Q: The target is archaeal translation initiation factor 6: MEIRLETVLGSAEVGLFALPTDRYVILSKEINPSKVRVFQQVLKVDTILTSLADSILVAPFAAGNSNGLLLSKLVVDEELKKIKAALPDLNIHRLDTKYTAVGNLILCNDRGAVVSSLLGKNVAKVVADVLGTETVSSTVANRSYVGSLVAATNVGALVFVDAEDDELKLVEDVLHVNVDTGTVNGGVLFPRSGIAANSSGAIVGALTTGPELMTISRVFQR

The starting binder is a nanobody: QLQLVESGGGLVQAGGSLRLSCTASGFASTMGWFRQGPGKEREFVASIYSSGRVINYADSVKGRFTISRDNAKNTLYLQMNSLKSEDTAVYYCAAGQVFTDDPEVLRLLLVYWGKGTRVTVSS

Backbone model:
Amino acid sequence: MEIRLETVLGSAEVGLFALPTDRYVILSKEINPSKVRVFQQVLKVDTILTSLADSILVAPFAAGNSNGLLLSKLVVDEELKKIKAALPDLNIHRLDTKYTAVGNLILCNDRGAVVSSLLGKNVAKVVADVLGTETVSSTVANRSYVGSLVAATNVGALVFVDAEDDELKLVEDVLHVNVDTGTVNGGVLFPRSGIAANSSGAIVGALTTGPELMTISRVFQR
Amino acid sequence: QLQLVESGGGLVQAGGSLRLSCTASGFASTMGWFRQGPGKEREFVASIYSSGRVINYADSVKGRFTISRDNAKNTLYLQMNSLKSEDTAVYYCAAGQVFTDDPEVLRLLLVYWGKGTRVTVSS
Repeated sequence: MEIRLETVLGSAEVGLFALPTDRYVILSKEINPSKVRVFQQVLKVDTILTSLADSILVAPFAAGNSNGLLLSKLVVDEELKKIKAALPDLNIHRLDTKYTAVGNLILCNDRGAVVSSLLGKNVAKVVADVLGTETVSSTVANRSYVGSLVAATNVGALVFVDAEDDELKLVEDVLHVNVDTGTVNGGVLFPRSGIAANSSGAIVGALTTGPELMTISRVFQR
Repeated sequence: QLQLVESGGGLVQAGGSLRLSCTASGFASTMGWFRQGPGKEREFVASIYSSGRVINYADSVKGRFTISRDNAKNTLYLQMNSLKSEDTAVYYCAAGQVFTDDPEVLRLLLVYWGKGTRVTVSS
């Protein structure tokens, strides 16, 4: 497994510009080609360069795994058409919900999903159908934004440091991965913001310290 | 490691047609054609996704050139009609595992390139 320290668009919050899976990675189209090459080398999956909701950010506007992709209702038809053209066999759905930053509300991998109760049962059922996984409603650290508080792969999950023990157990059981808590980028509490990872490797924010890297390596390494 | 071999180049009179082919040794999610004329920089011609969706054509070739691909044969095509002397160039096949509609980004991220096939359009 390869771990690379990077900045993206001058920011150490590298995870905000990417949605990685073990099948594809969606990257912000604003990322310069030399950095795109680093993502390709580390993550080793097809790279889709696009905006979502005309934003330089990716993470708030999408959640996905190898089976499916859930998009914010703010994602425009042109962006949706590009993704469908790139991945015609992927289950893709723009969520019909009042919440536009749906990527912050959905935590998933190929085995399971944890969703915010803010989405409600009907939307959570759509999430389960699109991702092809069991889906459970919960919090992380008593917060509803579960997708932003965890960086998860099919190997491991790094969780916000104040998460409750029963929340950690839930994430471990639903995603079928080992779980630990930690920070990124020199004490930043939101692992998703500083990590873009899959089973092949991890791009980690350049301000991440040695102790933080040891935890990240242990969590995402088999 | 993906290998690309172009064919179909040659000498043709203005107003004529040629069909270029490029056989790849394996699958690529995006393929495209680029060309380099005498004394010029390599320029974008056309690109296509694995879905068969045409991404883009350079303005100078729109309406005259048609890009297509046969995924079963890993083969990319360029049908060139109504050829002009300005179309004289070495035509390169390029491929990569990246999806973008920006020709400048494609030029940098399509990492597999053929050796090219020469097209000469005489007046």

Where do they meet?

A: The site includes a target strand from Asp46 to Leu49, a helix bearing Pro33, Val36 and Arg37, the loop before that helix, and another helix bearing Lys82, Ala85 and Ala86. Numbering is sequential along each chain and follows no antibody scheme. All the structures and binding effects here are computed predictions, and none is a measurement.

Q: Up, down, or flat: predicted binding after changing binder leucine 109 to glutamate?

A: Down. Leu109 rests against target Pro33 and Val36, while the variant cannot be placed reliably on the target. A charged group probably suits that nonpolar patch poorly.

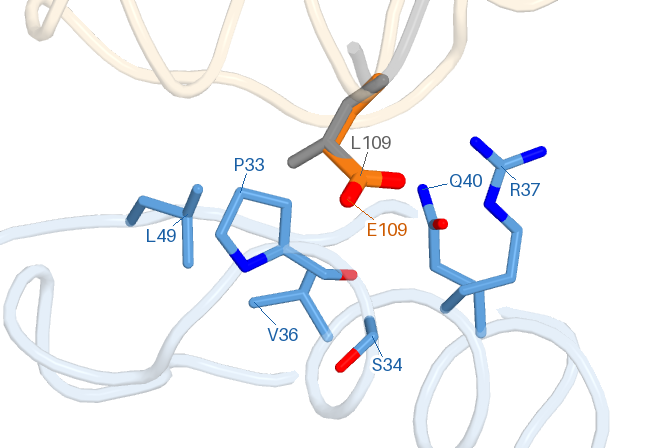
Leucine 109 to glutamate, laid onto the earlier pose, with the old side chain gray, the new one orange, and target residues including Pro33, Val36 and Arg37 blue. In every panel, a dashed line is a polar contact in that particular model; the text follows the consensus of the predictions, so the two can differ.

Q: True or false: changing binder threonine 100 to methionine would cost some binding.

A: True, binding is predicted to fall. Thr100 lies against target Leu49, and the variant has no dependable bound structure. A long, flexible side chain may fit beside the target strand less well than a short, branched one.

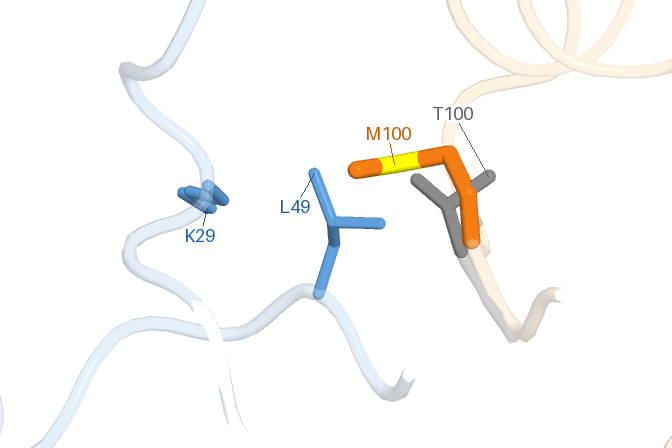
Threonine 100 to methionine, with target Lys29 and Leu49.

Q: Relative to the current lead, would changing binder tyrosine 49 to phenylalanine be expected to raise or lower binding?

A: Lower it, most likely. Tyr49 contacts target Ala85, and the variant's placement is uncertain. Phenylalanine lacks only the hydroxyl, which has no modelled hydrogen bond to the target, so the contacts do not explain the loss.

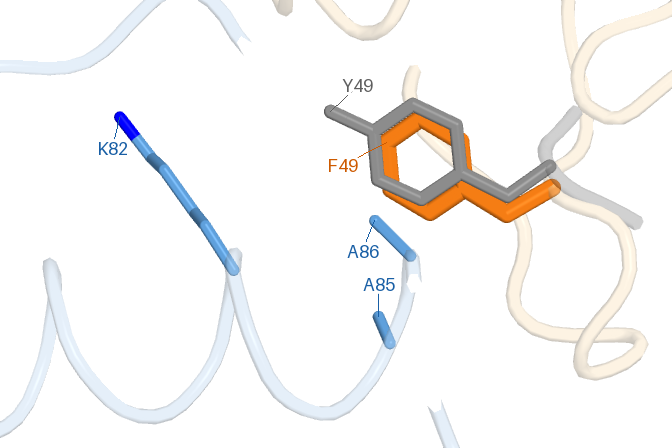
Tyrosine 49 to phenylalanine, with target Lys82, Ala85 and Ala86.

Q: Is the binder improved by changing its serine 29 to alanine?

A: It appears not; predicted binding worsens. Ser29 only grazes target Asp46, and no trustworthy complex emerges with alanine. A serine hydroxyl can hydrogen-bond to a carboxylate, so losing that option may matter. The starting design remains the current lead.

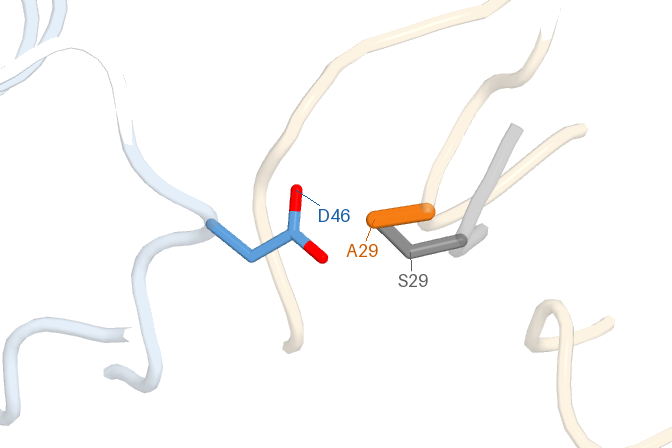
Serine 29 to alanine, with target Asp46.

Q: Does binding go up, go down or stay flat after changing binder valine 111 to aspartate?

A: Up, by prediction. Val111 hardly reaches target Arg37, whereas Asp111 forms a salt bridge with it, and binder Leu109 now leans on that arginine too. Pairing the positive charge with a negative one probably explains the gain. This variant becomes the current lead.

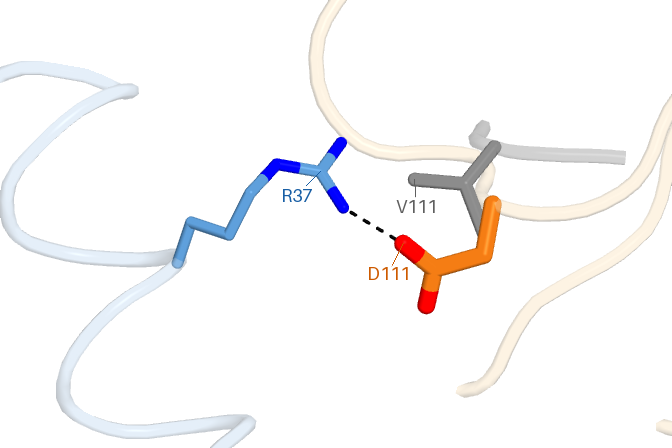
Valine 111 to aspartate, with target Arg37.

Q: True or false: changing binder glutamine 97 to asparagine together with valine 105 to tyrosine would weaken binding.

A: False; the variant gains predicted binding. Asn97 keeps the backbone hydrogen bond that Gln97 makes with target Thr47 and adds contact with target Asp46. Where Val105 only brushes target Leu49, Tyr105 lies against target Asn32, Pro33 and Leu49 and hydrogen-bonds to the backbone of Ile31.

The larger ring seems to span the gap between the target's strand and loop, but the gain cannot be assigned to either substitution alone. Both are carried forward.

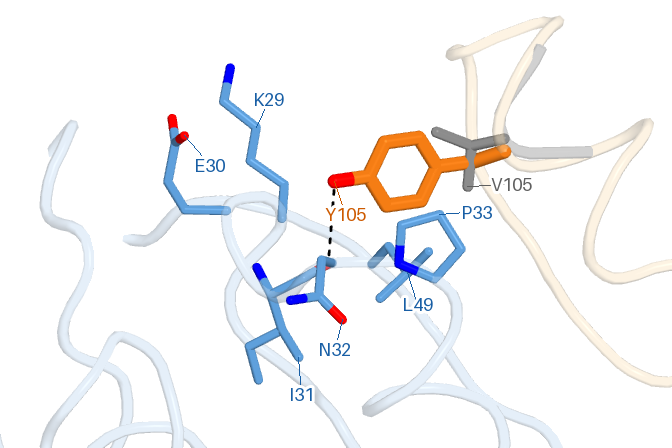
Valine 105 to tyrosine, with target Lys29 through Pro33 and Leu49.

Q: Against this lead, would changing binder tyrosine 105 to histidine be expected to raise or lower binding?

A: Lower it, most likely by a large margin. His105 keeps contact with target Leu49 but loses Asn32, Pro33 and the hydrogen bond to Ile31. Added contact between binder Asp101 and target Lys82 does not make up for that. Histidine is aromatic and polar too, but seems too short to reach the loop, and Tyr105 stays.

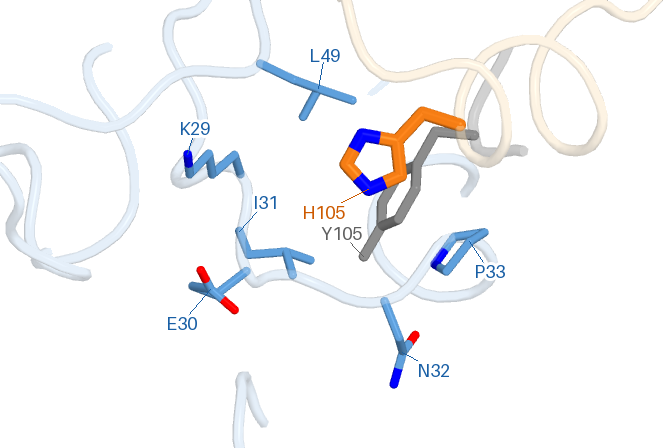
Tyrosine 105 to histidine, with target Lys29 through Pro33 and Leu49.

Q: Does changing its leucine 108 to glutamate improve the binder?

A: Apparently not; modelled binding weakens. Both residues touch target Pro33 and hydrogen-bond through their backbone to target Arg37, so the contacts leave the loss unexplained. Glu108 forms no salt bridge with Arg37, a reminder that placing an acid near an arginine does not ensure they pair.

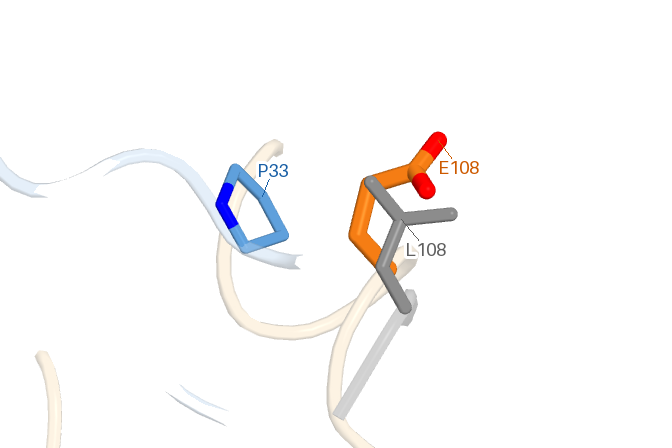
Leucine 108 to glutamate, with target Pro33.

Q: Up, down, or flat: binding after changing binder serine 51 to methionine?

A: Far down, in the prediction. Ser51 hydrogen-bonds to the backbone of target Ala85 and touches Pro88. Met51 keeps only the proline contact, and binder Tyr105 loses touch with target Asn32. The likely cause is trading a small hydrogen-bonding group for a bulkier nonpolar one. The current lead is unchanged.

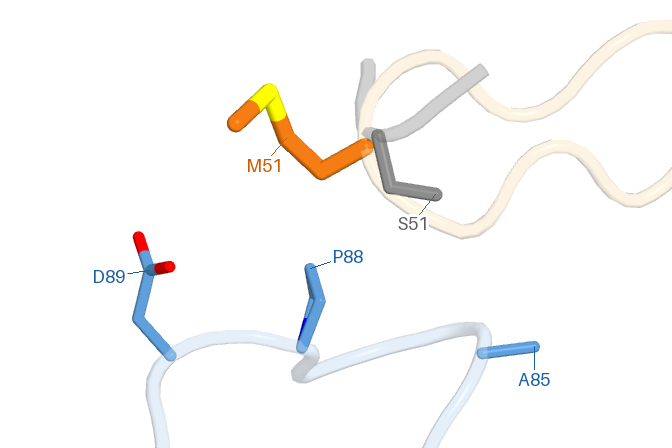
Serine 51 to methionine, with target Ala85, Pro88 and Asp89.

Q: True or false: changing its tyrosine 49 to tryptophan would cost the binder some of its hold on the target.

A: False; it makes a large predicted gain. In the current lead, Tyr49 meets target Ala85 and Ala86, and Trp49 extends that coverage to Lys82. Elsewhere, binder Tyr105 gains a hydrogen bond to the backbone of target Lys29 and gives up its contact with Asn32.

The broader ring probably covers this helix face better. Like tyrosine, tryptophan also has a polar group that phenylalanine lacks, though its role is unclear. This variant is the new lead.

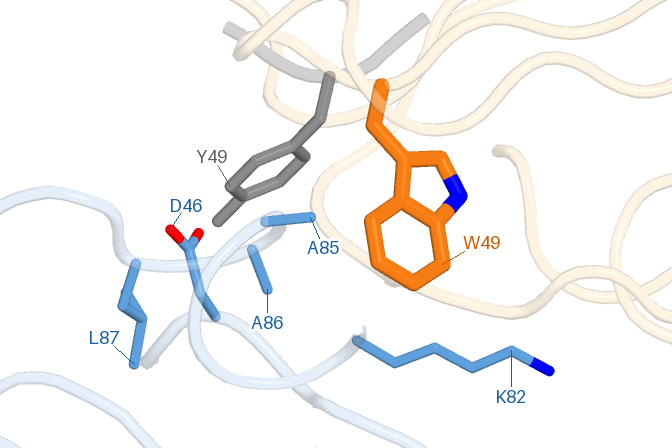
Tyrosine 49 to tryptophan, with target Asp46, Lys82, Ala85, Ala86 and Leu87.

Q: Would changing binder phenylalanine 99 to tryptophan and leucine 110 to glutamine be expected to raise or lower binding from there?

A: Lower it, most likely. Phe99 contacts target Asp46, Ile48 and Ala86, and its backbone pairs with Thr47 and Leu49. Trp99 keeps all but the Asp46 contact. Gln110 makes a backbone hydrogen bond to target Arg37, which Leu110 only skims, and binder Asn97 gains a hydrogen bond to target Gln40.

Meanwhile, binder Trp49 trades target Lys82 and Ala85 for contact with Asp46 and a hydrogen bond to the Ala86 backbone, and binder Tyr105 loses its bond to target Lys29. The bigger ring at 99 may displace Trp49, but the effects of the substitutions cannot be separated. Neither is kept.

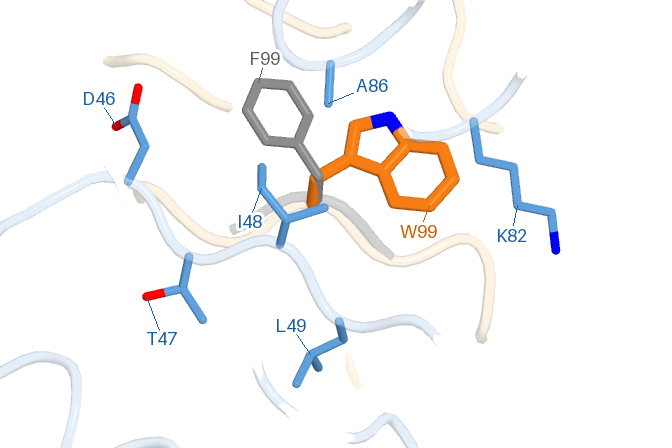
Phenylalanine 99 to tryptophan, with target Asp46 through Leu49, Lys82 and Ala86.

Q: Is the binder improved by changing its phenylalanine 99 to valine?

A: It appears not; computed binding is far worse. Val99 retains the backbone pairing and touches target Ile48, but no longer reaches Asp46 or Ala86. Binder Val98 also loses contact with target Thr47, and binder Tyr105 its bond to target Lys29.

New hydrogen bonds from binder Asn97 to target Gln40 and the Val45 backbone do not compensate, nor does contact between binder Ser51 and target Pro88. The phenyl ring seems to fill a space between strand and helix that valine cannot.

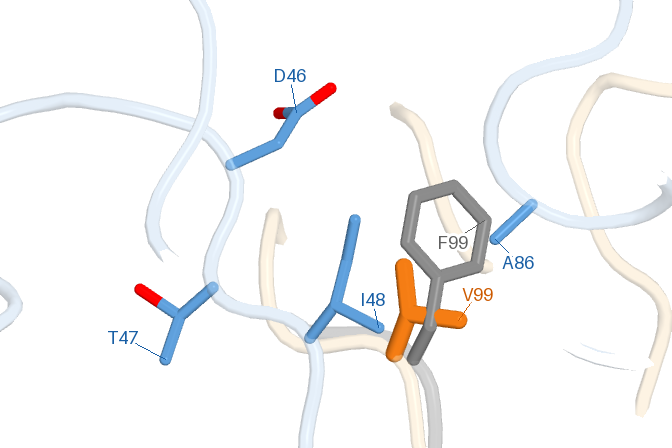
Phenylalanine 99 to valine, with target Asp46, Thr47, Ile48 and Ala86.

Q: Is binding up, down or flat after changing binder arginine 53 to glutamate and phenylalanine 99 to glycine?

A: It is predicted to be sharply down. In the current lead, Arg53 rests on target Ala85 and Phe99 reaches from the target strand to Ala86; the variant has no reliable bound arrangement. Glycine removes the ring and may loosen the paired backbone, but the charge reversal at 53 could also contribute. The lead stands.

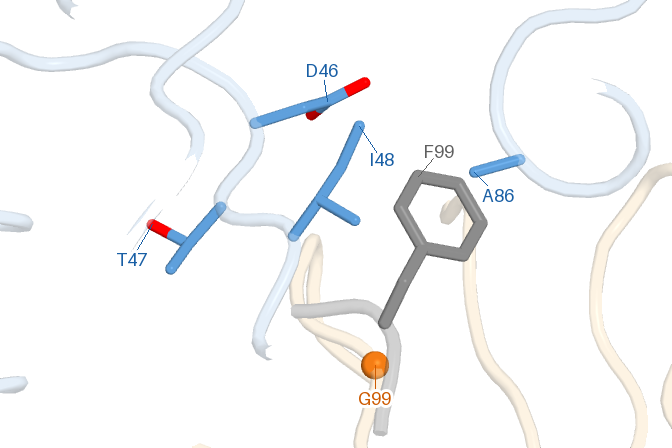
Phenylalanine 99 to glycine, laid onto the earlier pose, with target Asp46, Thr47, Ile48 and Ala86.

Q: True or false: changing binder valine 54 to isoleucine would cost binding.

A: False; predicted binding is about the same. Val54 scarcely meets target Ala85, and the longer Ile54 settles against it. That extra contact apparently adds little, and the current lead keeps valine.

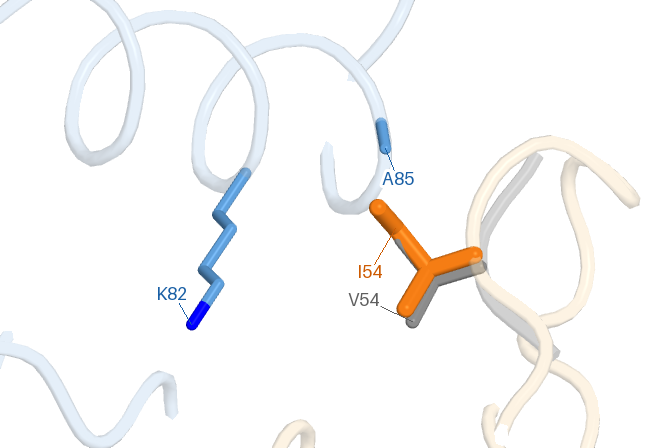
Valine 54 to isoleucine, with target Lys82 and Ala85.

Q: Relative to the current lead, would changing binder leucine 108 to tryptophan be expected to raise or lower binding?

A: Lower it, most likely. Trp108 keeps leucine's contact with target Pro33 and its backbone hydrogen bond to Arg37, so again the contacts give no reason. Since glutamate also fares worse, a medium-sized nonpolar side chain may fit here best.

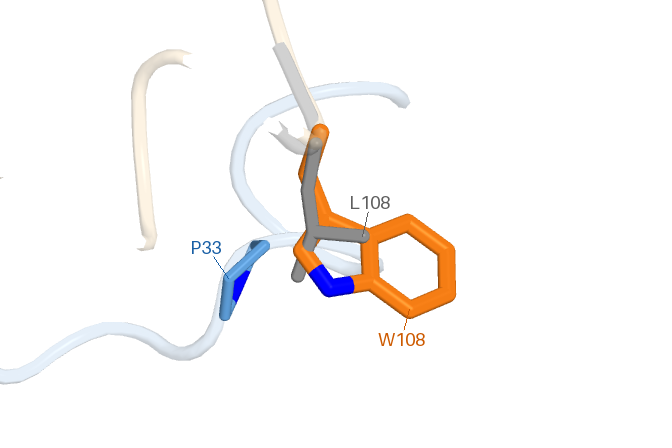
Leucine 108 to tryptophan, with target Pro33.

Q: Which design ranks best overall?

A: The one combining tyrosine 49 to tryptophan, glutamine 97 to asparagine, valine 105 to tyrosine and valine 111 to aspartate. It is predicted to bind far better than the start, and its interface is modelled with confidence.

Its sequence is: QLQLVESGGGLVQAGGSLRLSCTASGFASTMGWFRQGPGKEREFVASIWSSGRVINYADSVKGRFTISRDNAKNTLYLQMNSLKSEDTAVYYCAAGNVFTDDPEYLRLLLDYWGKGTRVTVSS

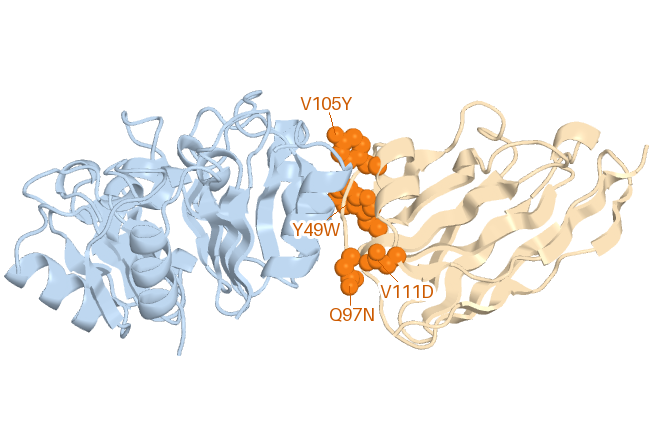
The whole final complex, with the target pale blue, the binder pale orange and the side chains that differ from the start as orange spheres.

Q: What does this target want from a binder?

A: The predictions favor a binder whose backbone at 97 and 99 pairs with the target strand at Thr47 and Leu49, with well-sized aromatic rings around that pairing. Binder Phe99 reaches target Ile48 and Ala86, Trp49 covers the target helix at Lys82, Ala85 and Ala86, and Tyr105 hydrogen-bonds to the target loop at Lys29 and Ile31.

At the target's Pro33 helix, they favor leucines at binder 108 and 109, with an aspartate at 111 to pair with target Arg37. Small hydroxyl-bearing residues are preferred at binder 51, which bonds to the target's Ala85 backbone, at 100, beside target Leu49, and at 29, which hydrogen-bonds to target Asp46 in the final model.

On the binder, the predictions argue against smaller side chains at 49, 99 or 105, glutamate at 108 or 109, methionine at 51 or 100, and alanine at 29. Bulk alone is not favored either: tryptophan improves predicted binding at 49, where it reaches more of the target, but lowers it at 108, where it meets nothing new.